Nanobody designs against an Alcanivorax head-closure protein

Our target is a head-closure protein from Alcanivorax, or possibly one domain of it: MSAFYDRQAATAQRLLAQFGQPVTVSRVTGGTEDPLTGELTGQTPESYTPNGVLLNYSVKEAGDSRAAGNEIRTSDRKLLLAPFDVDPVVTDSVTVDGSEWTIIRIKTLRPAGQTLLHEIQVRK

Our starting binder is a nanobody of 125 residues: QVQLVESGGGLVQTGGSLRLSCAASGRTDSILVVGWFRQAPGKEREFVSSIYWLVGDTFYANSVKGRFTISRDNAKNTVYLQMNSLKAEDTAVYYCAASQKFILDLESPDEYDYWGQGTQVTVSS

Co-folded model of the target and the binder:
Amino acid sequence: MSAFYDRQAATAQRLLAQFGQPVTVSRVTGGTEDPLTGELTGQTPESYTPNGVLLNYSVKEAGDSRAAGNEIRTSDRKLLLAPFDVDPVVTDSVTVDGSEWTIIRIKTLRPAGQTLLHEIQVRK
Amino acid sequence: QVQLVESGGGLVQTGGSLRLSCAASGRTDSILVVGWFRQAPGKEREFVSSIYWLVGDTFYANSVKGRFTISRDNAKNTVYLQMNSLKAEDTAVYYCAASQKFILDLESPDEYDYWGQGTQVTVSS
């Protein structure tokens, strides 16, 4: 691990600590379907509270996304999310500022196997 | 959109100092990092320095460490590059660049989304 990437990781941590706010990431896993009723039982709720920073997308980013076929809408936000115990997945629920957001896309920055942050496109 | 305008270039003697300014305007709330690059005739653009907009963390190329200082004035949306102990090899057009993403390779020009027009710095013996 180079000293350069160590400093980058420290920069990411300071950004998220100083300008971040708590973000709730929620999912459910597991469960067994009753073959007679279709009822799903035994699901395990999981919840994580990493810090995150909500940012606007630029006009350039929105334009580039249209050319690539993955539209960034005016109401979308870029969520920079601190690493936590698991990687986020697009089916997770995200709550920040009392609002629930849908995850559209996740880009994880993981140089040399260490996650610095997740960059997430979120939509209400 | 972000627009960047450099100023402060000029002619200076070896050992002298200059301060470059990069004024940012437009959607500056999306900027995460601002950097300085330079390009001498016949050479590729070369990383000089960068600063993370919000937290103020700074990074420097080895060739300028100890001589150049990057800083930001929050009230003016302006980034400065104080260049001291200038050498003939510092002669170049200096470009301000900005990115809206966290950059792993700060030295790569391709990681920066917006660029200024450049300001000439000439260091004479």

Numbering runs sequentially along each chain, with no antibody scheme. All structures and binding changes here are computational predictions, not observations.

On the target, the site includes a helical face running from Arg7 to Phe19, strand residues such as Leu55, Lys78 and Leu109, and a loop from Asn56 to Lys60. The binder's CDR2 lies along the helix, CDR1 sits beside the target's Leu55 and Asn56, and CDR3 reaches helix, strands and loop. Each design makes one replacement in the parent sequence, meaning the best sequence so far, and is compared with it.

Design 1. We put aspartate in place of Tyr114 in the binder's CDR3, and the calculation favors it. The tyrosine only grazes the target's Ser58 and Lys60, and the aspartate makes no lasting contact. Elsewhere, the binder's Gln1, Arg27 and Phe102 gain packing against the target's Val59, Asn56 and Leu109, respectively. Losing the ring may let the binder settle closer, or a negative charge may suit the nearby lysine. This becomes the parent sequence.

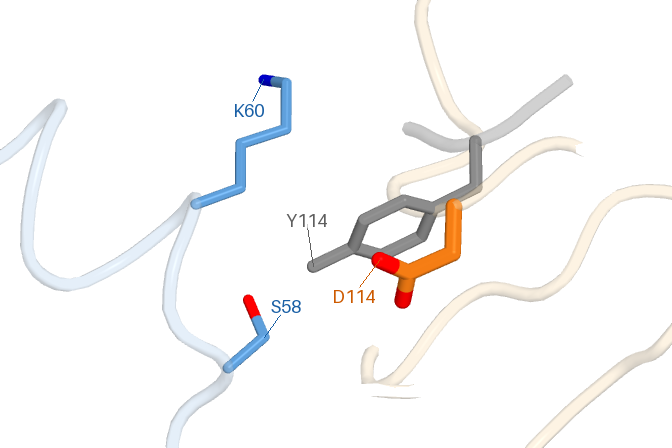
Aspartate in place of Tyr114 near Ser58 and Lys60, with the old side chain gray, the new one orange and target residues blue. Each close-up shows one of several predicted models, with close polar atoms joined by dashes; only those that persist from model to model count as bonds in the text.

Design 2. With tryptophan in place of Phe59 in CDR2, the calculation shows no real preference. Both rings pack against the target's Phe4, Arg7 and Gln8. Small gains elsewhere come with losses, including the hydrogen bond from the binder's Tyr52 to that glutamine. There seems to be room for a larger ring but no benefit, so we keep phenylalanine.

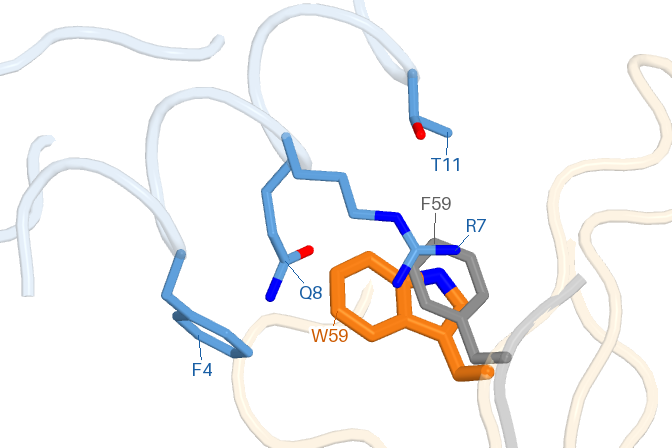
Tryptophan in place of Phe59, with the target's Phe4, Arg7, Gln8 and Thr11.

Design 3. Serine in place of Leu106 in CDR3 is strongly disfavored by the calculation. The leucine lies against the target's Phe4 and Gln8, whereas the serine design has no reliable docked position. A small, polar side chain probably cannot cover that aromatic surface as leucine does. Leucine stays.

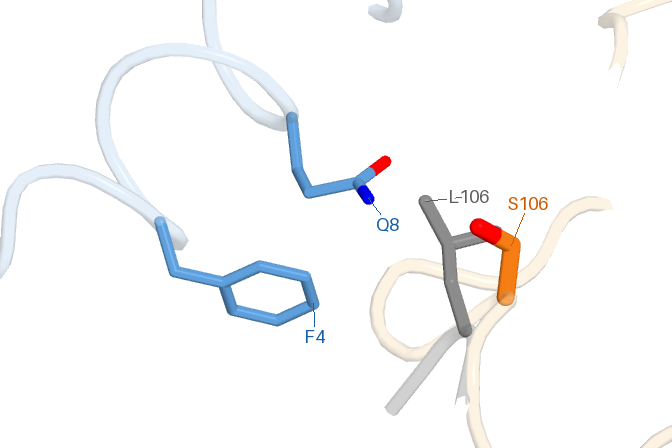
Serine in place of Leu106, with the target's Phe4 and Gln8.

Design 4. The calculation disfavors phenylalanine in place of Leu104 in CDR3. Leucine rests on the target's Leu109 and Pro111. The ring keeps Leu109 and reaches Gln8 and Leu116, and the backbone hydrogen-bonds to Gln8, but Pro111 is lost. The binder's Gln1, Arg27 and Phe102 also lose some packing. The ring may simply be the wrong shape for this hydrophobic patch, and we keep leucine.

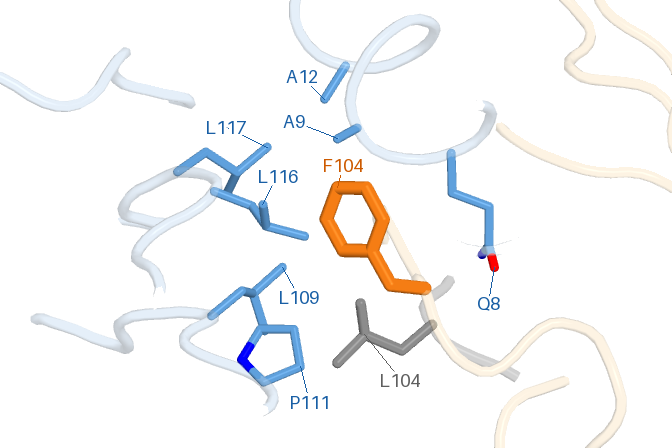
Phenylalanine in place of Leu104, with target residues including Gln8, Leu109, Pro111 and Leu116.

Design 5. Arginine in place of Phe102 in CDR3 is heavily disfavored. The phenylalanine nestles between Gln8, Thr11 and Ala12 of the target's helix and Leu109 and Leu117 of its strands. With arginine, the model cannot place the binder with confidence. The likely cost is putting a charge into a largely nonpolar pocket, so the parent sequence stands.

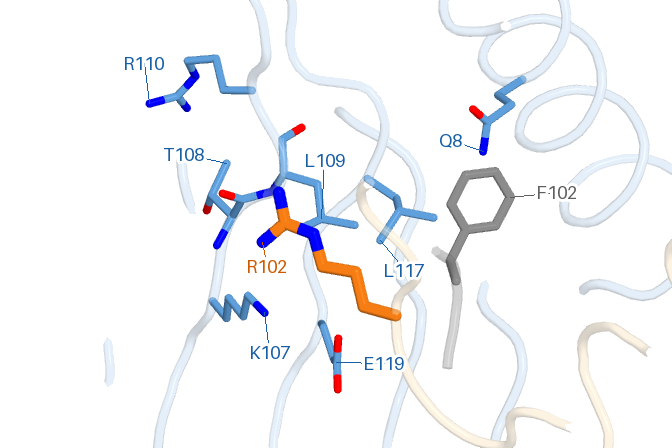
Arginine in place of Phe102, laid onto the earlier design's pose, with target residues including Gln8, Leu109 and Leu117.

Design 6. We try phenylalanine in place of Leu54 in CDR2, and the calculation disfavors it. Leucine touches both Leu15 and Phe19 on the target's helix, while the ring touches only Phe19. Farther away, the binder's Phe47 and Glu107 come off the target's Phe4, and its Arg27 comes off Asn56. Extra bulk apparently fits less well, and leucine remains.

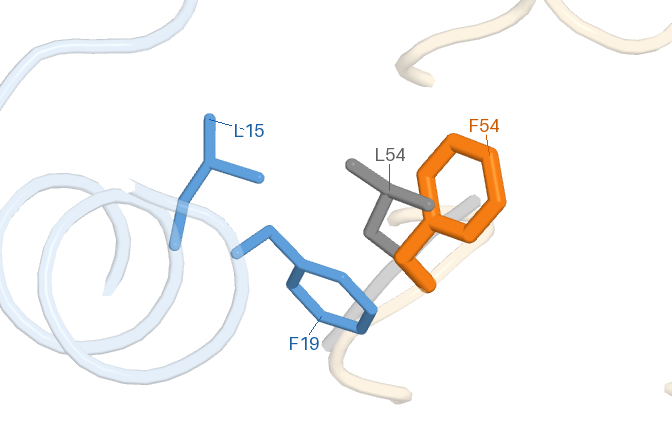
Phenylalanine in place of Leu54, with the target's Leu15 and Phe19.

Design 7. Histidine in place of Asp57 in CDR2 is disfavored by a wide margin. The aspartate packs against and hydrogen-bonds to the target's Thr11, and forms a salt bridge with its Arg14. The histidine design yields no dependable complex. A bulkier, mostly neutral ring presumably cannot reproduce that pairing with arginine. We keep aspartate.

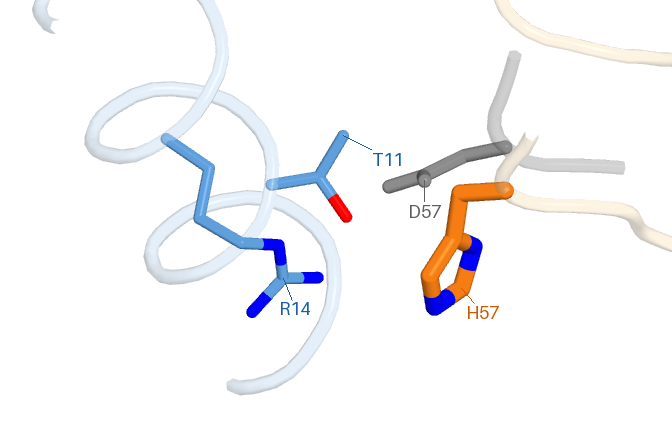
Histidine in place of Asp57, with the target's Thr11 and Arg14.

Design 8. Serine in place of Lys101 in CDR3 is favored by the calculation. The lysine makes only glancing contact with the target's Glu61 and Lys78, whereas serine hydrogen-bonds to both, although the binder's Asp113 loses its packing on the target's Lys60. A short hydroxyl side chain can donate and accept hydrogen bonds, and the replacement may also relieve repulsion from Lys78. This is the new parent sequence.

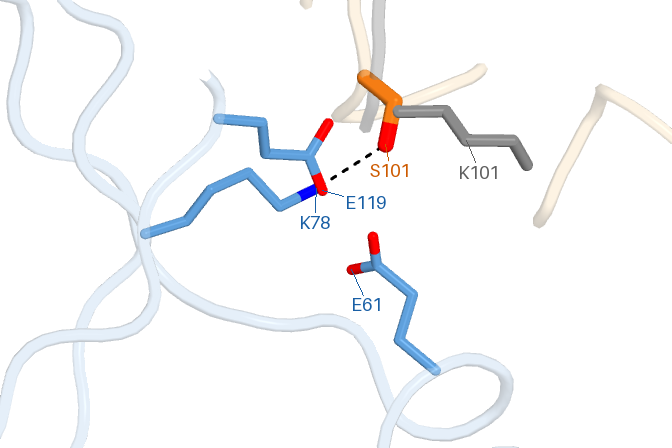
Serine in place of Lys101, with the target's Glu61, Lys78 and Glu119.

Design 9. The calculation favors aspartate in place of Gln100, next door in CDR3. Glutamine packs on the target's Ser58 and hydrogen-bonds to its backbone. Aspartate keeps those contacts, adds a hydrogen bond to the Ser58 side chain, and engages the target's Lys78 through a salt bridge and a backbone hydrogen bond. The binder's Ser101 lets go of Glu61, but CDR1 gains contacts with the target's Asn56 and Tyr57. Charge pairing plausibly helps anchor this region, and we carry the replacement forward.

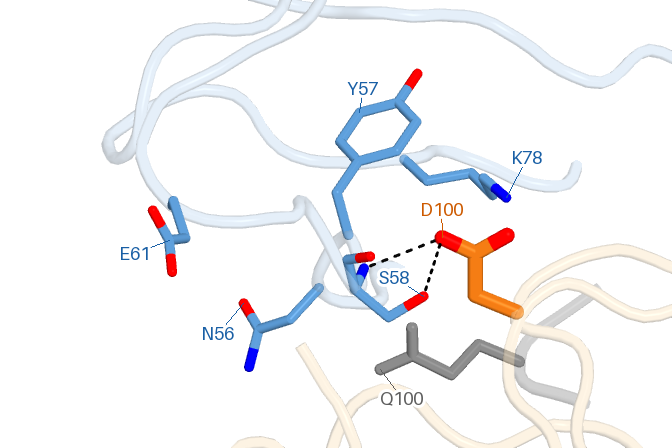
Aspartate in place of Gln100, with target residues including Ser58, Glu61 and Lys78.

Design 10. Tyrosine in place of Asp114, restoring the original CDR3 residue, is disfavored. The aspartate scarcely meets the target, while tyrosine now hydrogen-bonds to its Ser58 and packs on its Lys60. Yet the binder's Arg27 and Ser30 lose contacts with that same loop. As in design 1, the ring may interfere with how the rest of the binder sits. Aspartate stays.

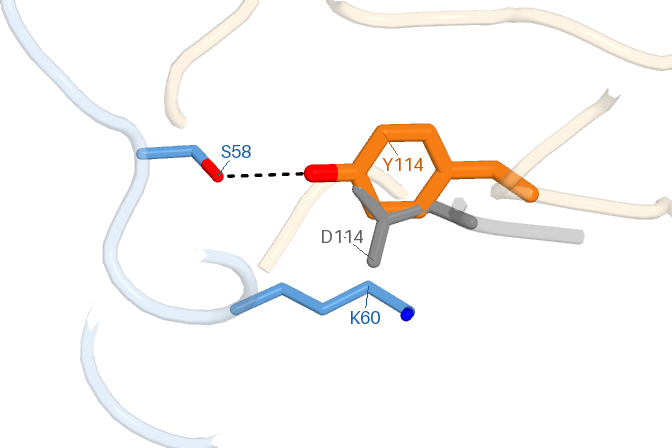
Tyrosine in place of Asp114, with the target's Ser58 and Lys60.

Design 11. Asparagine in place of Ser108 in CDR3 is neither favored nor disfavored by the calculation. Neither residue has a persistent contact with the target, so exchanging one small polar group for another probably changes little. The parent sequence is unchanged.

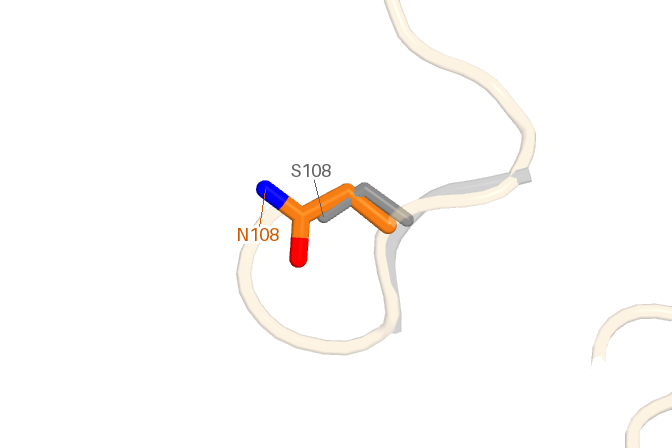
Asparagine in place of Ser108, with no target residue close enough to be drawn.

Design 12. The calculation strongly disfavors proline in place of Leu104 in CDR3. Leucine's packing on the target's Leu109 and Pro111 disappears, leaving a backbone hydrogen bond to Gln8. The binder shifts, bringing its Tyr52 and Phe102 onto the target's Leu15, while CDR1 loses contacts with Asn56 and Tyr57. Proline is short and constrains the backbone, and either property could matter. Like phenylalanine, it misses Pro111, and we retain leucine.

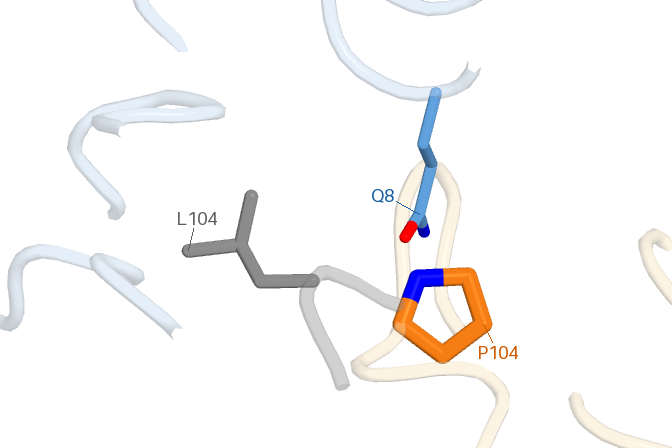
Proline in place of Leu104, with the old binder laid onto the new pose and the target's Gln8 drawn.

Design 13. With aspartate in place of Ile103 in CDR3, we get a sharply disfavored design. Both residues hydrogen-bond through the backbone to the target's Gln8, and aspartate adds a salt bridge with its Lys107. However, the binder's Asp29 and Ser30 lose the target's Asn56, and its Ser101 loses Lys78. The local contacts do not explain so large a penalty; perhaps isoleucine supports the loop's shape. We keep it.

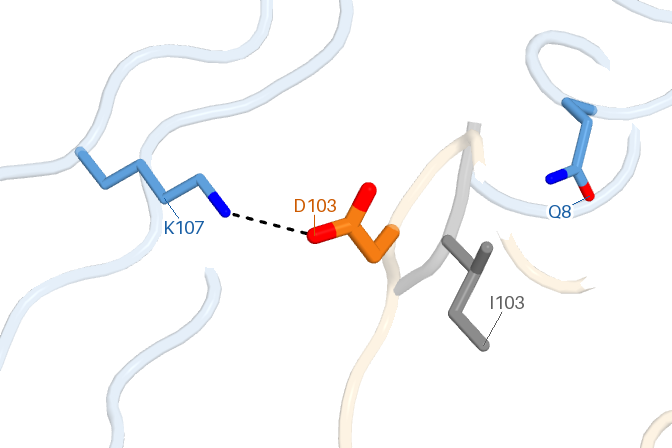
Aspartate in place of Ile103, with the target's Gln8 and Lys107.

Design 14. Valine in place of Leu54 in CDR2 is strongly disfavored by the calculation. Valine keeps the target's Phe19 but loses Leu15, as phenylalanine did, and the binder's Ser30 comes away from the target's Asn56. Since both a larger and a smaller hydrophobic residue fall short, leucine's particular reach and shape seem to matter. It stays.

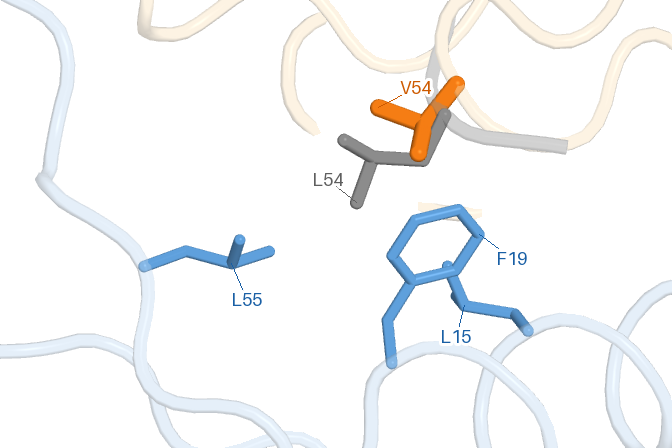
Valine in place of Leu54, with the target's Leu15, Phe19 and Leu55.

Design 15. The calculation heavily disfavors phenylalanine in place of Val55 in CDR2. Valine shares the target's Leu15 and Phe19 with its leucine neighbor. With the ring, no trustworthy binding arrangement emerges, which suggests too little space against the helix. We keep valine.

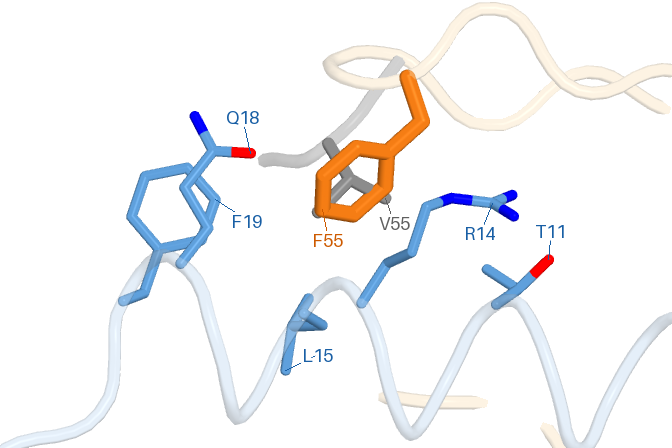
Phenylalanine in place of Val55, with target residues including Arg14, Leu15, Gln18 and Phe19.

Design 16. We put asparagine in place of Asp57 in CDR2, and it is disfavored by a large margin. Asparagine packs against and hydrogen-bonds to the target's Thr11 and Arg14, but it cannot form aspartate's salt bridge. Some distant contacts also go, including those of the binder's Arg27 and Phe47. The side chains are nearly the same size, so this result, together with histidine's, points to the negative charge. Aspartate remains.

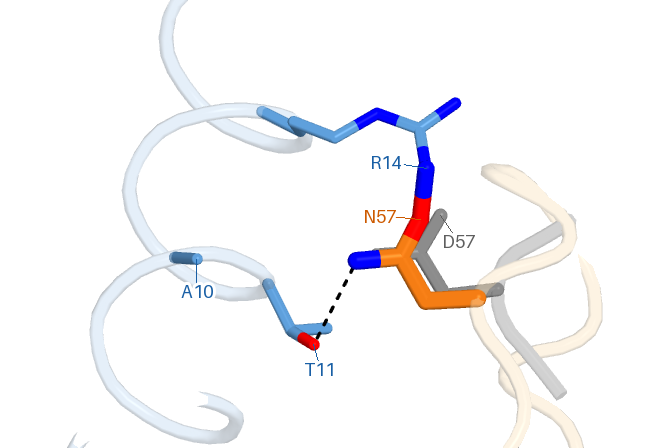
Asparagine in place of Asp57, with the target's Ala10, Thr11 and Arg14.

Design 17. Glutamine in place of Ser30 in CDR1 is disfavored by the calculation. Serine fits against the target's Asn56, Tyr57 and Ser58. Glutamine packs only on Asn56 and hydrogen-bonds to the Tyr57 backbone, while the binder's Arg27 and Asp29 lose their hydrogen bonds to this loop. The longer side chain may displace its neighbors, so we keep serine.

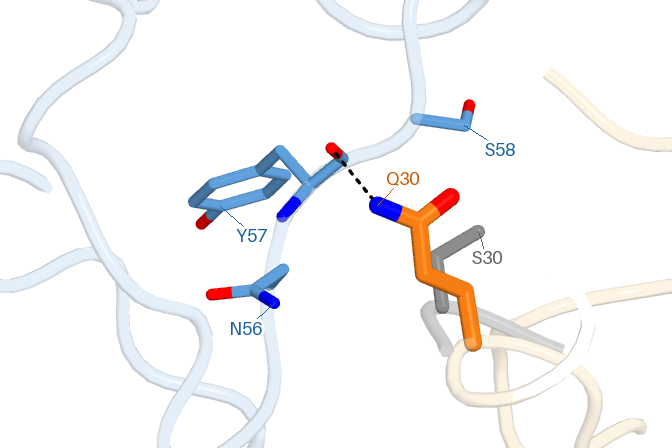
Glutamine in place of Ser30, with the target's Asn56, Tyr57 and Ser58.

The best overall is design 9, with aspartate in place of Gln100, serine in place of Lys101 and aspartate in place of Tyr114. The calculation strongly favors it over the starting nanobody, though confidence in its modelled interface is only moderate.

Here is its sequence: QVQLVESGGGLVQTGGSLRLSCAASGRTDSILVVGWFRQAPGKEREFVSSIYWLVGDTFYANSVKGRFTISRDNAKNTVYLQMNSLKAEDTAVYYCAASDSFILDLESPDEYDDWGQGTQVTVSS

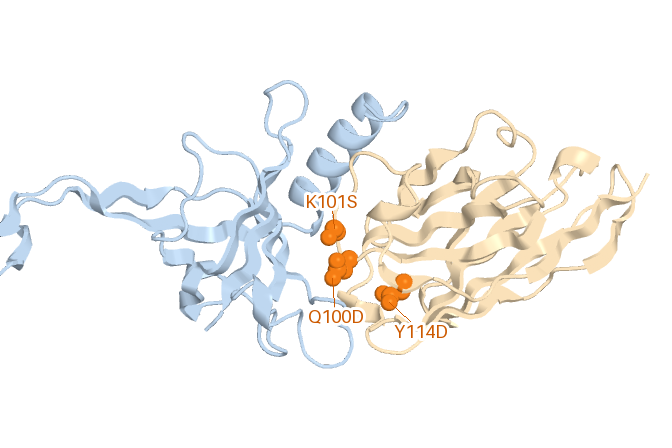
The final complex, with the target pale blue, the binder pale orange and side chains that differ from the start as orange spheres.

So what does this target want from a binder? On the nonpolar surfaces, the predictions favor closely fitted hydrophobic side chains: Leu54 and Val55 against the target's Leu15 and Phe19, Phe102 between its helix and strands, Leu104 on its Leu109 and Pro111, and Leu106 against its Phe4. Binder position 59 accepts either aromatic ring tried.

On the polar surfaces, they favor short side chains with matching chemistry: Asp57 opposite the target's Arg14, Asp100 and Ser101 by its Lys78, and Ser30 against its loop around Tyr57. They also prefer aspartate to tyrosine at binder position 114, despite little direct contact.

The predictions argue against extra bulk at binder positions 30, 54, 55 and 104, and against trimming Leu54 or putting proline at 104. They also disfavor arginine at 102, aspartate at 103, serine at 106 and loss of the charge at 57. Throughout, a new hydrogen bond or salt bridge is most promising for predicted binding when the rest of the interface stays in place.